Start with a tryptophan. It sits in a loop on the target's surface, where its broad, greasy ring is open to contact, with a phenylalanine close by and a crowd of acidic side chains around the pair. A binder here has to satisfy two needs at once: something to cover the aromatic rings, and something to answer all that negative charge.

The target is a DUF4178 domain-containing protein from Sphingobacterium, and this is its sequence: MELKVYDEDGIFAIVNNDTYRSFVHEDWSLEQLQSHFAREMNRLHCIVWKVSDEGGDWLLRVVGEPSSQKSYKEFKRQIKVTNGRIYFVNYTDLTMAAQFDDETLPLRQQADWYMNLDNGYYEIEVRQMFDPEEYADEQVIEIIPKMKAEASYIETDNIVGWND

The binder is a small protein of 71 residues, and it starts out like this: MSMRERLAIRFFQRLQRLAQQLRRGPSEDLEEQFEDTLRKLRRLAEEAIEDGEVVTVFFEDGEPRLRIERV

In silico complex, binder last:
């Protein structure tokens, strides 16, 4: 399965829209927003990562196994699927849903950005097949979901790749 | 344009939607959402503004407007 997606800030996400929670604080800050993303990742509600320093248009390729091509960078994180479907979401929409209870994912323009998965725990391998500083005919991101018998995850304070 | 500036535009677009909904009739819930959105936009502007920039939200002919200026 292939999807053409974009984000203007170079940050992307995989989200369980059933379980992803907004936070609404009278004194919010951008630090609180980033802490919220990390907290939701630790709860297996989403996977949020930095693709590039700038915005981009990417081709998501959902496959059962990684390709033989060497990736530029890669990681694995876990997420729980609860309604047979999991969404791909860009930074802007993830942020709007985090800040306002009535901003429900998926937003209409991105309603087709999903993969169907049986319910359960998944380890998602994300393989970025391109260097943002180099020319590529297509900027491919491989997405490899693997079902797991039980949750096993890495606690984090930041989205994946924030300090890279 | 910075990530913070793009986010401010999205919050502002939400204010425009809420203002349009409020013109169709008063609603305590919509007024609370409008005020909450405005407060968060002002907070975002305070955190996003480097020295010498000011974000202003004002009304012109009943329409909310956004201005970002270097001071």
């Amino acid at each position: 399965m292939e999807l053409k997606v974009y984000d203007e800030d170079g940050i992307f996400a995989i989200v369980n829209n059933d379980t992803y929670r907004s936070f609404v604080h009278e004194d919010w800050s951008l630090e609180q927003l980033q802490s919220h993303f990390a907290r939701e990742m630790n709860r297996l509600h989403c996977i949020v990562w930095k693709v590039s320093d700038e915005g981009g248009d990417w081709l998501l390729r959902v496959v059962g196994e990684p390709s033989s091509q060497k990736s530029y960078k890669e990681f694995k994180r876990q997420i729980k699927v609860t309604n047979g479907r999991i969404y791909f979401v860009n930074y802007t929409d993830l942020t709007m849903a985090a800040q306002f209870d009535d901003e429900t994912l998926p937003l209409r323009q991105q309603a087709d950005w999903y993969m169907n998965l049986d319910n359960g725990y998944y380890e998602i391998e994300v393989r970025q097949m391109f260097d943002p500083e180099e020319y590529a005919d297509e900027q491919v991101i491989e997405i490899i979901p693997k079902m797991k018998a039980e949750a096993s995850y890495i606690e984090t304070d930041n989205i994946v790749g924030w300090n890279d | 344009m910075s990530m913070r500036e793009r986010l401010a535009i999205r919050f502002f677009q939400r204010l425009q939607r809420l203002a349009q909904q409020l013109r169709r009739g008063p609603s305590e819930d919509l007024e609370e959402q409008f005020e909450d959105t405005l407060r968060k936009l002002r907070r975002l502007a305070e955190e996003a503004i480097e020295d010498g920039e000011v974000v202003t939200v004002f009304f012109e002919d009943g329409e909310p407007r956004l201005r970002i200026e270097r001071v």

Nothing here has been tested at the bench: the structures, and every effect on binding, are a model's predictions.

Now the numbers. The tryptophan is the target's W28 and the phenylalanine is its F100. A target helix adds Y91, T92, D93, T95, M96 and Q99, and loops bring the acids D9, D101, D102 and E103. The binder meets this surface with two helices. On helix 1, F11 packs against W28, M96, Q99 and F100, while several arginines pair with the acids. On helix 2, T37, K40, R43 and L44 face W28 and F100. Each trial changes the current lead, which for now is the starting design.

Trial 1 is R10M with L44F. On helix 1, R10 packs on the target's T92 and M96 and forms a salt bridge with D93. On helix 2, L44 packs on W28. The pair ranks far worse, and the current lead stays. The model can't place this variant reliably, so there are no new contacts to read. Methionine has no charge to offer D93, which may be part of the problem, but the two mutations can't be separated.

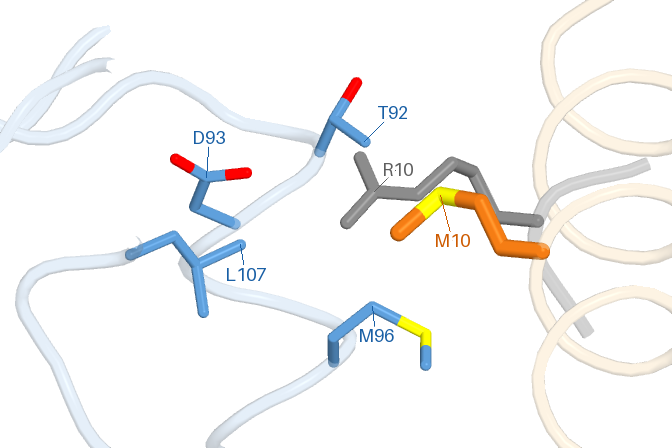
R10M in close-up, with the old side chain in gray, the new one in orange, and the target's T92, D93, M96 and L107 in blue. In every panel, a dashed line is a polar contact in that particular model; the discussion ignores those that don't recur across predictions.

Trial 2 is R4A with R39I. R4, near the start of helix 1, packs on the target's L30. R39, on helix 2, only just reaches E26. This one ranks level with the current lead, which is kept. A4 now merely grazes L30, and I39 has no lasting contact with the target. Neither arginine seems to have been holding much, so little is lost.

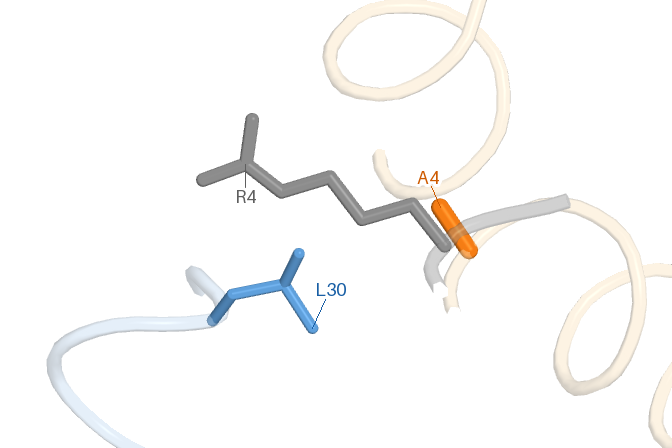
R4A in close-up beside the target's L30.

Trial 3 carries three mutations: M3A, R14H and Q33Y. M3 packs on the target's D9 and Y91. R14 packs on M96 and F100 and forms salt bridges with D102 and E103. Q33, on helix 2, has only a slight touch on D102. The trio is expected to be a far weaker binder, so the lead doesn't move. Again the variant has no trustworthy pose. Histidine is a weaker partner for two acids than arginine, which may contribute, though any of the three could be to blame.

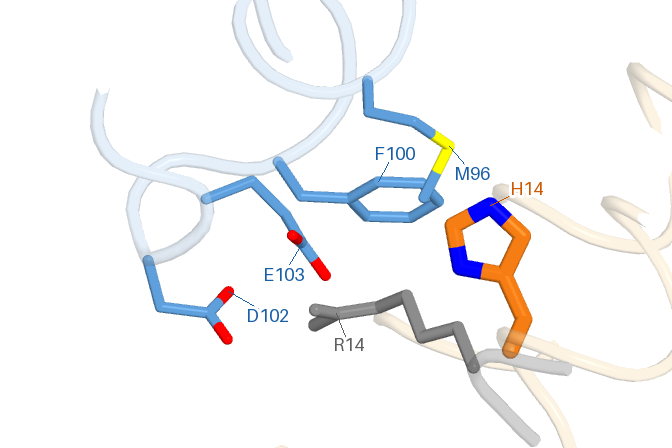
R14H, laid onto the earlier design's pose, with the target's M96, F100, D102 and E103.

Trial 4 is L7K with L44F. L7 sits on helix 1 and packs on the target's T95; L44 packs on W28, as before. The result ranks far worse, and the current lead holds. The model finds no settled arrangement for it. L44F also appears in trial 1, but it has a different partner each time, so its own effect stays open. At position 7, a charged lysine is probably a poor replacement for a greasy contact.

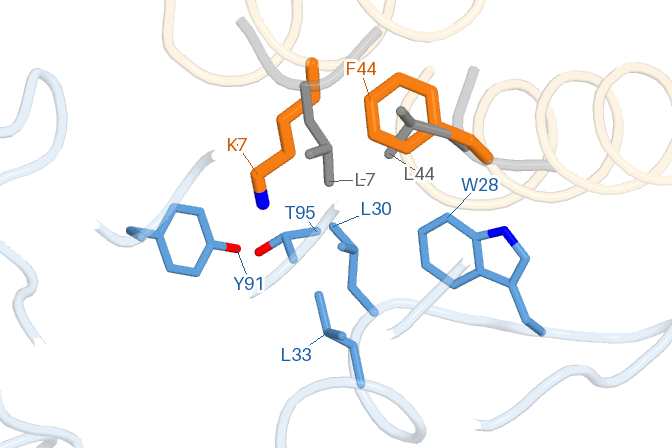
L7K and L44F, laid onto the earlier design's pose, with the target's W28, L30, L33, Y91 and T95.

Trial 5 combines R10L, T37I and K40W. R10 has its salt bridge with D93 and its packing on T92 and M96. T37 packs on F100. K40 packs on W28 and F100, and its side chain hydrogen-bonds to the backbone of Q99. Together the three are expected to make a far weaker binder; no change to the lead. The pose is unreliable once more. Two positive charges disappear from beside an acidic surface, which is a plausible cause, but not a proven one.

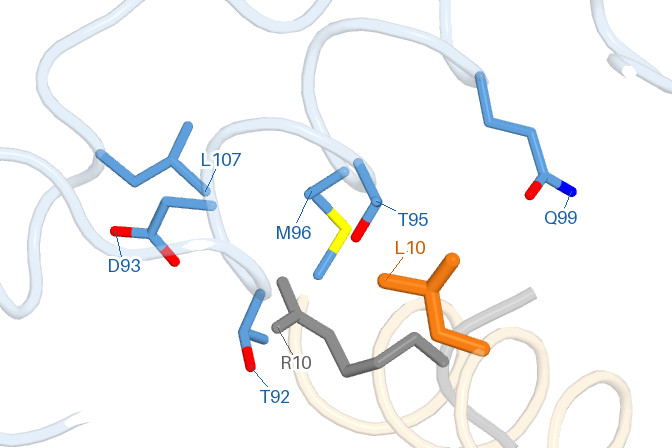
R10L in close-up, with the target's T92, D93, T95, M96, Q99 and L107.

Trial 6 is Q33K with L44A. Q33 makes slight contact with D102, and L44 packs on W28. The outcome is a tie, near enough, and the current lead remains. K33 now packs on D102 and forms a salt bridge with it, while A44 still packs on W28 despite its smaller size. Perhaps the new charge pair offsets a thinner contact at the tryptophan.

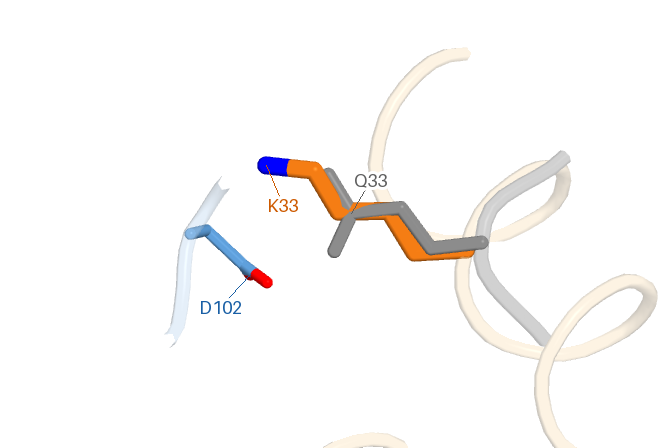
Q33K in close-up beside the target's D102.

Trial 7 is R6K with F11Y. R6, on helix 1, forms a salt bridge with D9, packs on E8, and uses its side chain to hydrogen-bond to the backbone of E8. F11 packs on W28, M96, Q99 and F100. The double mutant ranks far worse and is set aside. No dependable pose comes out. Lysine keeps the positive charge at position 6, so one suspect is the hydroxyl that tyrosine brings into a largely greasy contact, but the trial doesn't isolate it.

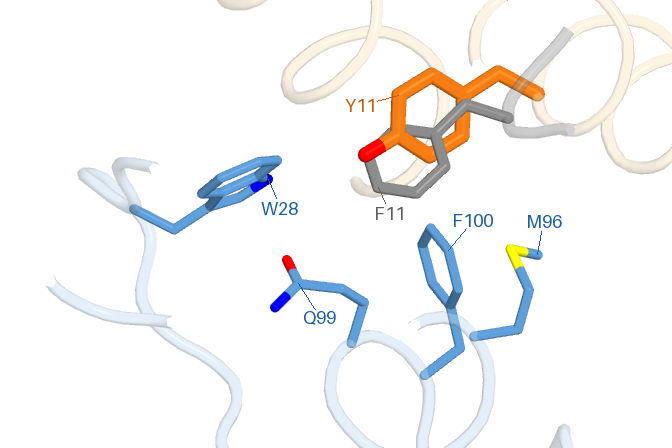
F11Y, laid onto the earlier design's pose, with the target's W28, M96, Q99 and F100.

Trial 8 is R4E with Q33R. R4 packs on L30, and Q33 barely reaches D102. This pair ranks better, and both mutations go forward in a new current lead. R33 forms salt bridges with D101 and D102 and packs on D102. E4 still packs on L30. Elsewhere, L7 now packs on T92 and R10 gains a hydrogen bond to T92. The likeliest reason is the positive charge that arginine sets against two acids.

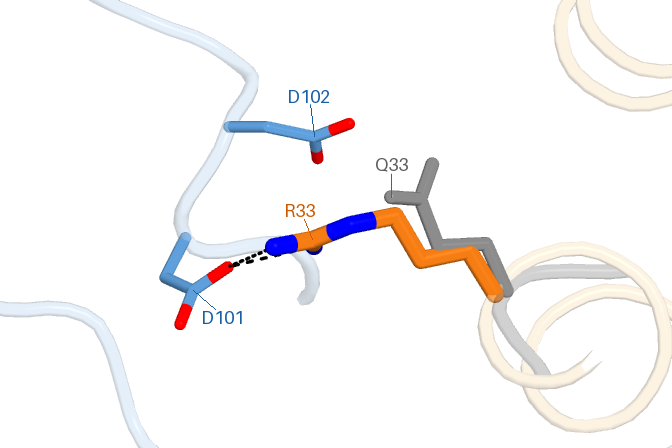
Q33R in close-up, with the target's D101 and D102.

Trial 9 is M3L with R6P. M3 packs on the target's D9 and Y91. In the current lead, R6 packs on E8 and D9, forms salt bridges with both, and hydrogen-bonds through its side chain to the backbone of E8. The variant is expected to be a weaker binder, and the lead stays put. L3 has no steady contact with the target, P6 keeps only its packing on E8, and E4 loses its packing on L30. Proline has no charge to pair with the acids, which probably matters here.

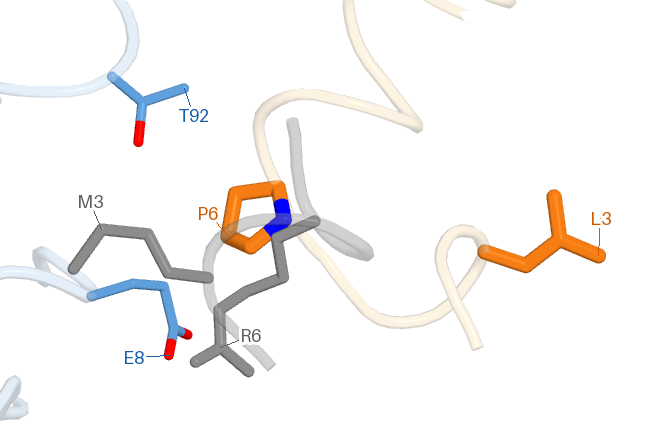
R6P and M3L, with the old binder laid onto the new pose and the target's E8 and T92 shown.

Trial 10 is R10Y with R43A. R10 forms a salt bridge with D93, hydrogen-bonds to T92 and packs on M96. R43, on helix 2, forms a salt bridge with D27. The pair ranks far worse; the lead is unchanged. The variant can't be placed with confidence. Neither tyrosine nor alanine can replace a positive charge, so losing both salt bridges is a reasonable suspicion.

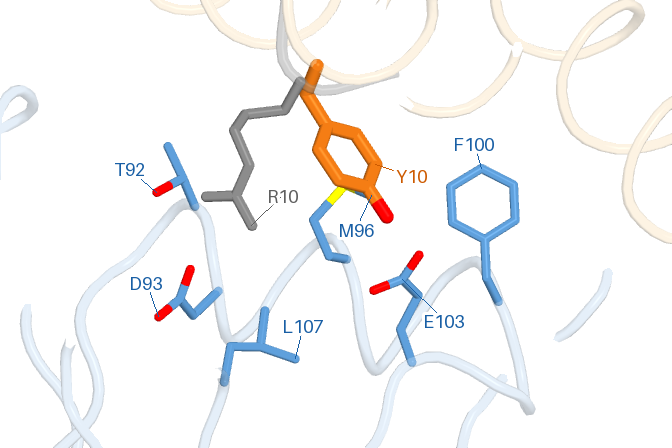
R10Y, laid onto the earlier design's pose, with the target's T92, D93, M96, F100, E103 and L107.

Trial 11 is R10Q with K40R. R10 has the contacts just described. K40 packs on W28 and F100, hydrogen-bonds through its side chain to the backbone of Q99, and makes a second hydrogen bond, to W28, from its own backbone. The verdict is a weaker predicted binder, and the current lead survives. Q10 still packs on T92 and M96, but its salt bridge is gone. R40 packs on F100 and reaches the backbone of H25 instead, and L7 lets go of T92. Uncharged glutamine can't pair with D93, though the shift at position 40 may count too.

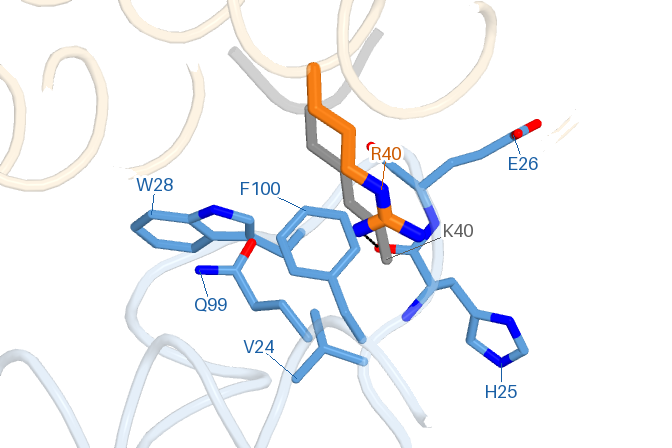
K40R in close-up, with the target's V24, H25, E26, W28, Q99 and F100.

Trial 12 brings M3L, R6P and D36E. M3 and R6 have the same contacts as in trial 9, and D36, on helix 2, barely meets F100. The triple mutant ranks worse and goes no further. L3 has no lasting contact, and P6 is left with E8 alone. E36, however, does pack on F100. That gain apparently doesn't make up for the lost contacts on helix 1.

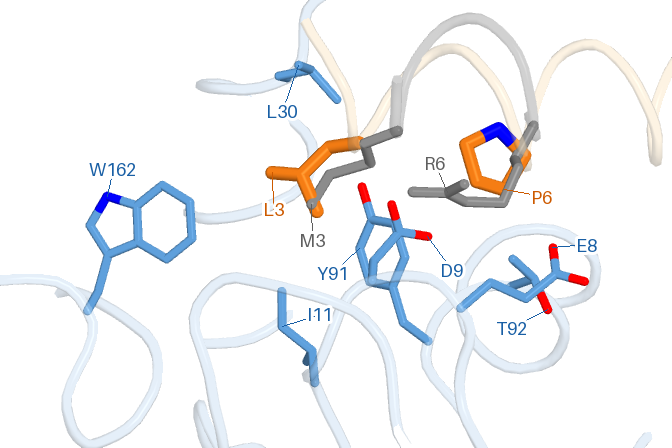
R6P and M3L in close-up, with the target's E8, D9, I11, L30, Y91, T92 and W162.

Trial 13 is R10Q, R39N and K40T. R10 and K40 hold the contacts listed in trial 11, and R39 only brushes E26. Here the model expects a far weaker binder, and the lead is kept. Q10 again packs on T92 and M96 without the salt bridge. T40 is down to a faint touch on Q99 and F100, and N39 has no steady contact. E4 loses L30, L7 loses Y91, and F11 loses W28. Threonine is short and uncharged, so it probably can't do lysine's work, but R10Q clouds the reading.

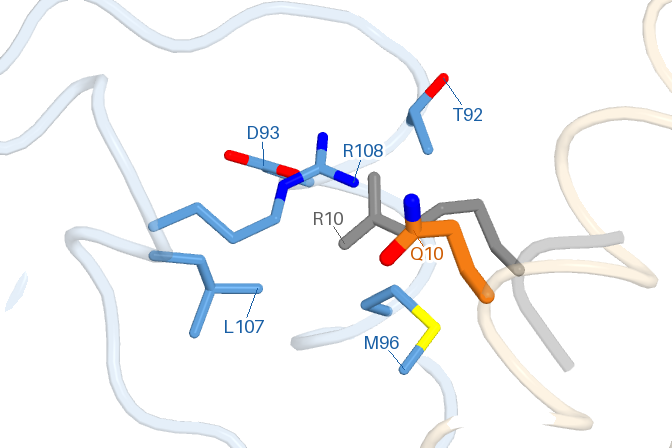
R10Q in close-up, with the target's T92, D93, M96, L107 and R108.

Trial 14 is R43D with E47L. R43 forms its salt bridge with D27. E47, further along helix 2, lightly touches S29 and L30. The pair ranks far worse, and the lead stands. The new pose isn't reliable. An aspartate at 43 would bring negative charge towards D27, where the two should repel, although E47L can't be cleared.

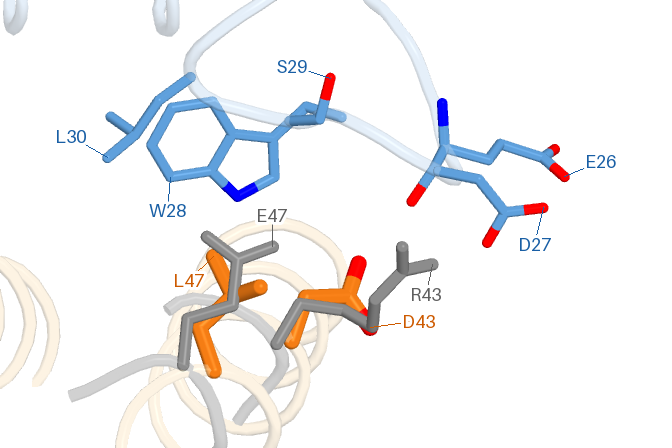
R43D and E47L, laid onto the earlier design's pose, with the target's E26, D27, W28, S29 and L30.

Trial 15 is E4R, E5V and D36E. E4 packs on L30, E5 has no steady contact, and D36 barely meets F100. This combination is expected to be a stronger binder, and all three mutations are carried forward. R4, the starting residue restored, packs on L30 just as E4 did. V5 still touches nothing steadily. E36 packs on F100 and hydrogen-bonds to H25. Glutamate's longer side chain may explain the new contacts, but the trial doesn't show which mutation earns the gain.

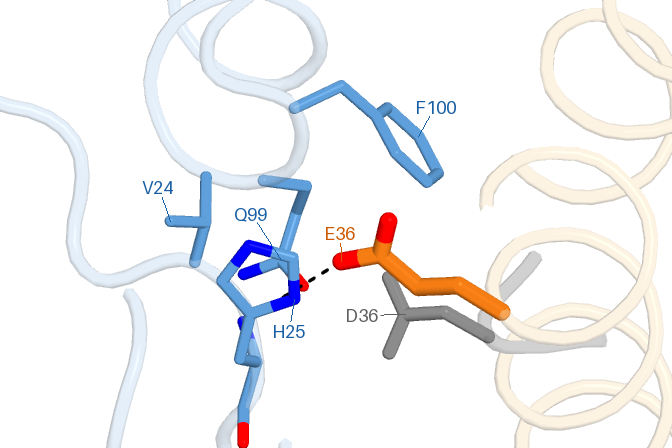
D36E in close-up, with the target's V24, H25, Q99 and F100.

Trial 16 is R6H with E47Q. R6 packs on E8 and D9 and forms a salt bridge with D9. E47 has slight contact with W28, S29 and L30. The pair ranks better and becomes the current lead. H6 keeps the packing on E8 and D9 and hydrogen-bonds to D9, while Q47 still has only light contact with W28 and S29. These contacts don't really explain the improvement. One possibility is that glutamine removes a negative charge that sat near the target's E31 in the starting design.

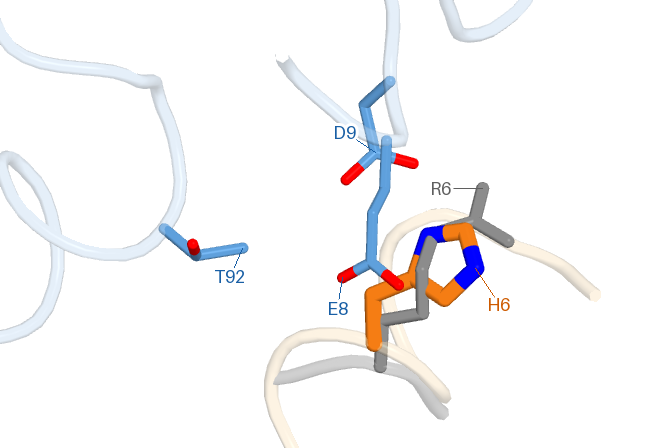
R6H in close-up, with the target's E8, D9 and T92.

Trial 17 is H6R with R33K. H6 packs on E8 and D9 and hydrogen-bonds to D9. R33 forms salt bridges with D101 and D102 and packs on D102. The variant ranks worse, and the lead remains. R6 regains salt bridges with E8 and D9 and a side-chain hydrogen bond to the backbone of E8. K33 packs on D102 but has no salt bridge. The lost charge pairs at 33 are a likely cause, though the change at 6 may share it.

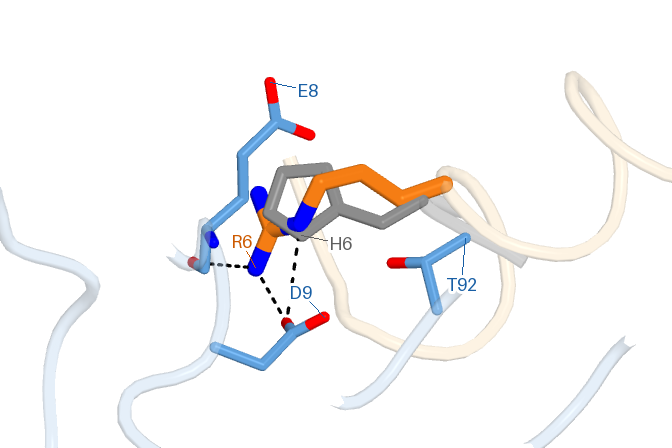
H6R in close-up, with the target's E8, D9 and T92.

So the overall best is the design from trial 16, which ranks far better than the start. It differs by E5V, R6H, Q33R, D36E and E47Q, and its interface is predicted with confidence: MSMRVHLAIRFFQRLQRLAQQLRRGPSEDLEERFEETLRKLRRLAEQAIEDGEVVTVFFEDGEPRLRIERV

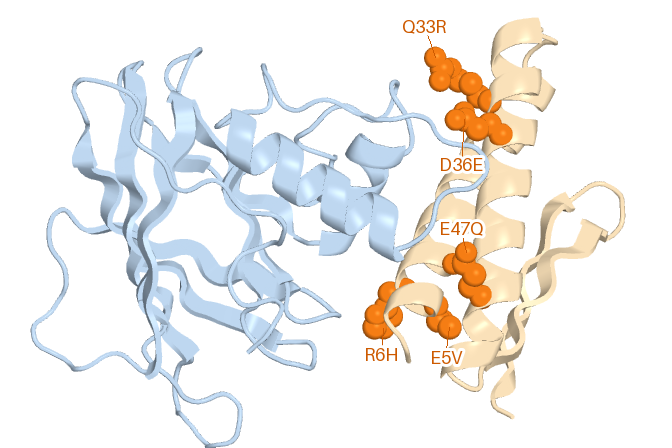
The whole final complex, with the target in pale blue, the binder in pale orange, and the side chains that differ from the start as orange spheres.

What does this target want from a binder? The predictions favor a greasy center with positive charge around it. F11 covers W28, M96 and F100, with M3 and L7 packing nearby. Every trial that changes one of these three ranks worse, though always with other mutations alongside.

Around them, keep the arginines that face acids. At position 10, methionine, leucine, tyrosine and glutamine all appear in losing trials, so the salt bridge with D93 looks worth protecting. R14 faces D102 and E103, and R43 reaches D27; their replacements also fall in losing trials. At 33, arginine looks best: lysine ties in one trial and loses in another, each time with a partner.

Position 40 favors lysine over tryptophan, arginine or threonine, again with partners involved. At 44, leucine or even alanine can pack on W28, while phenylalanine appears only in trials that fail. Position 6 leans towards histidine, and 36 towards glutamate, which still can't rescue the changes at 3 and 6. Position 4 is forgiving: arginine, alanine and glutamate all appear without a loss.

Avoid giving up positive charge beside the acids, putting an acid opposite D27, or swapping the greasy contacts of helix 1 for polar ones.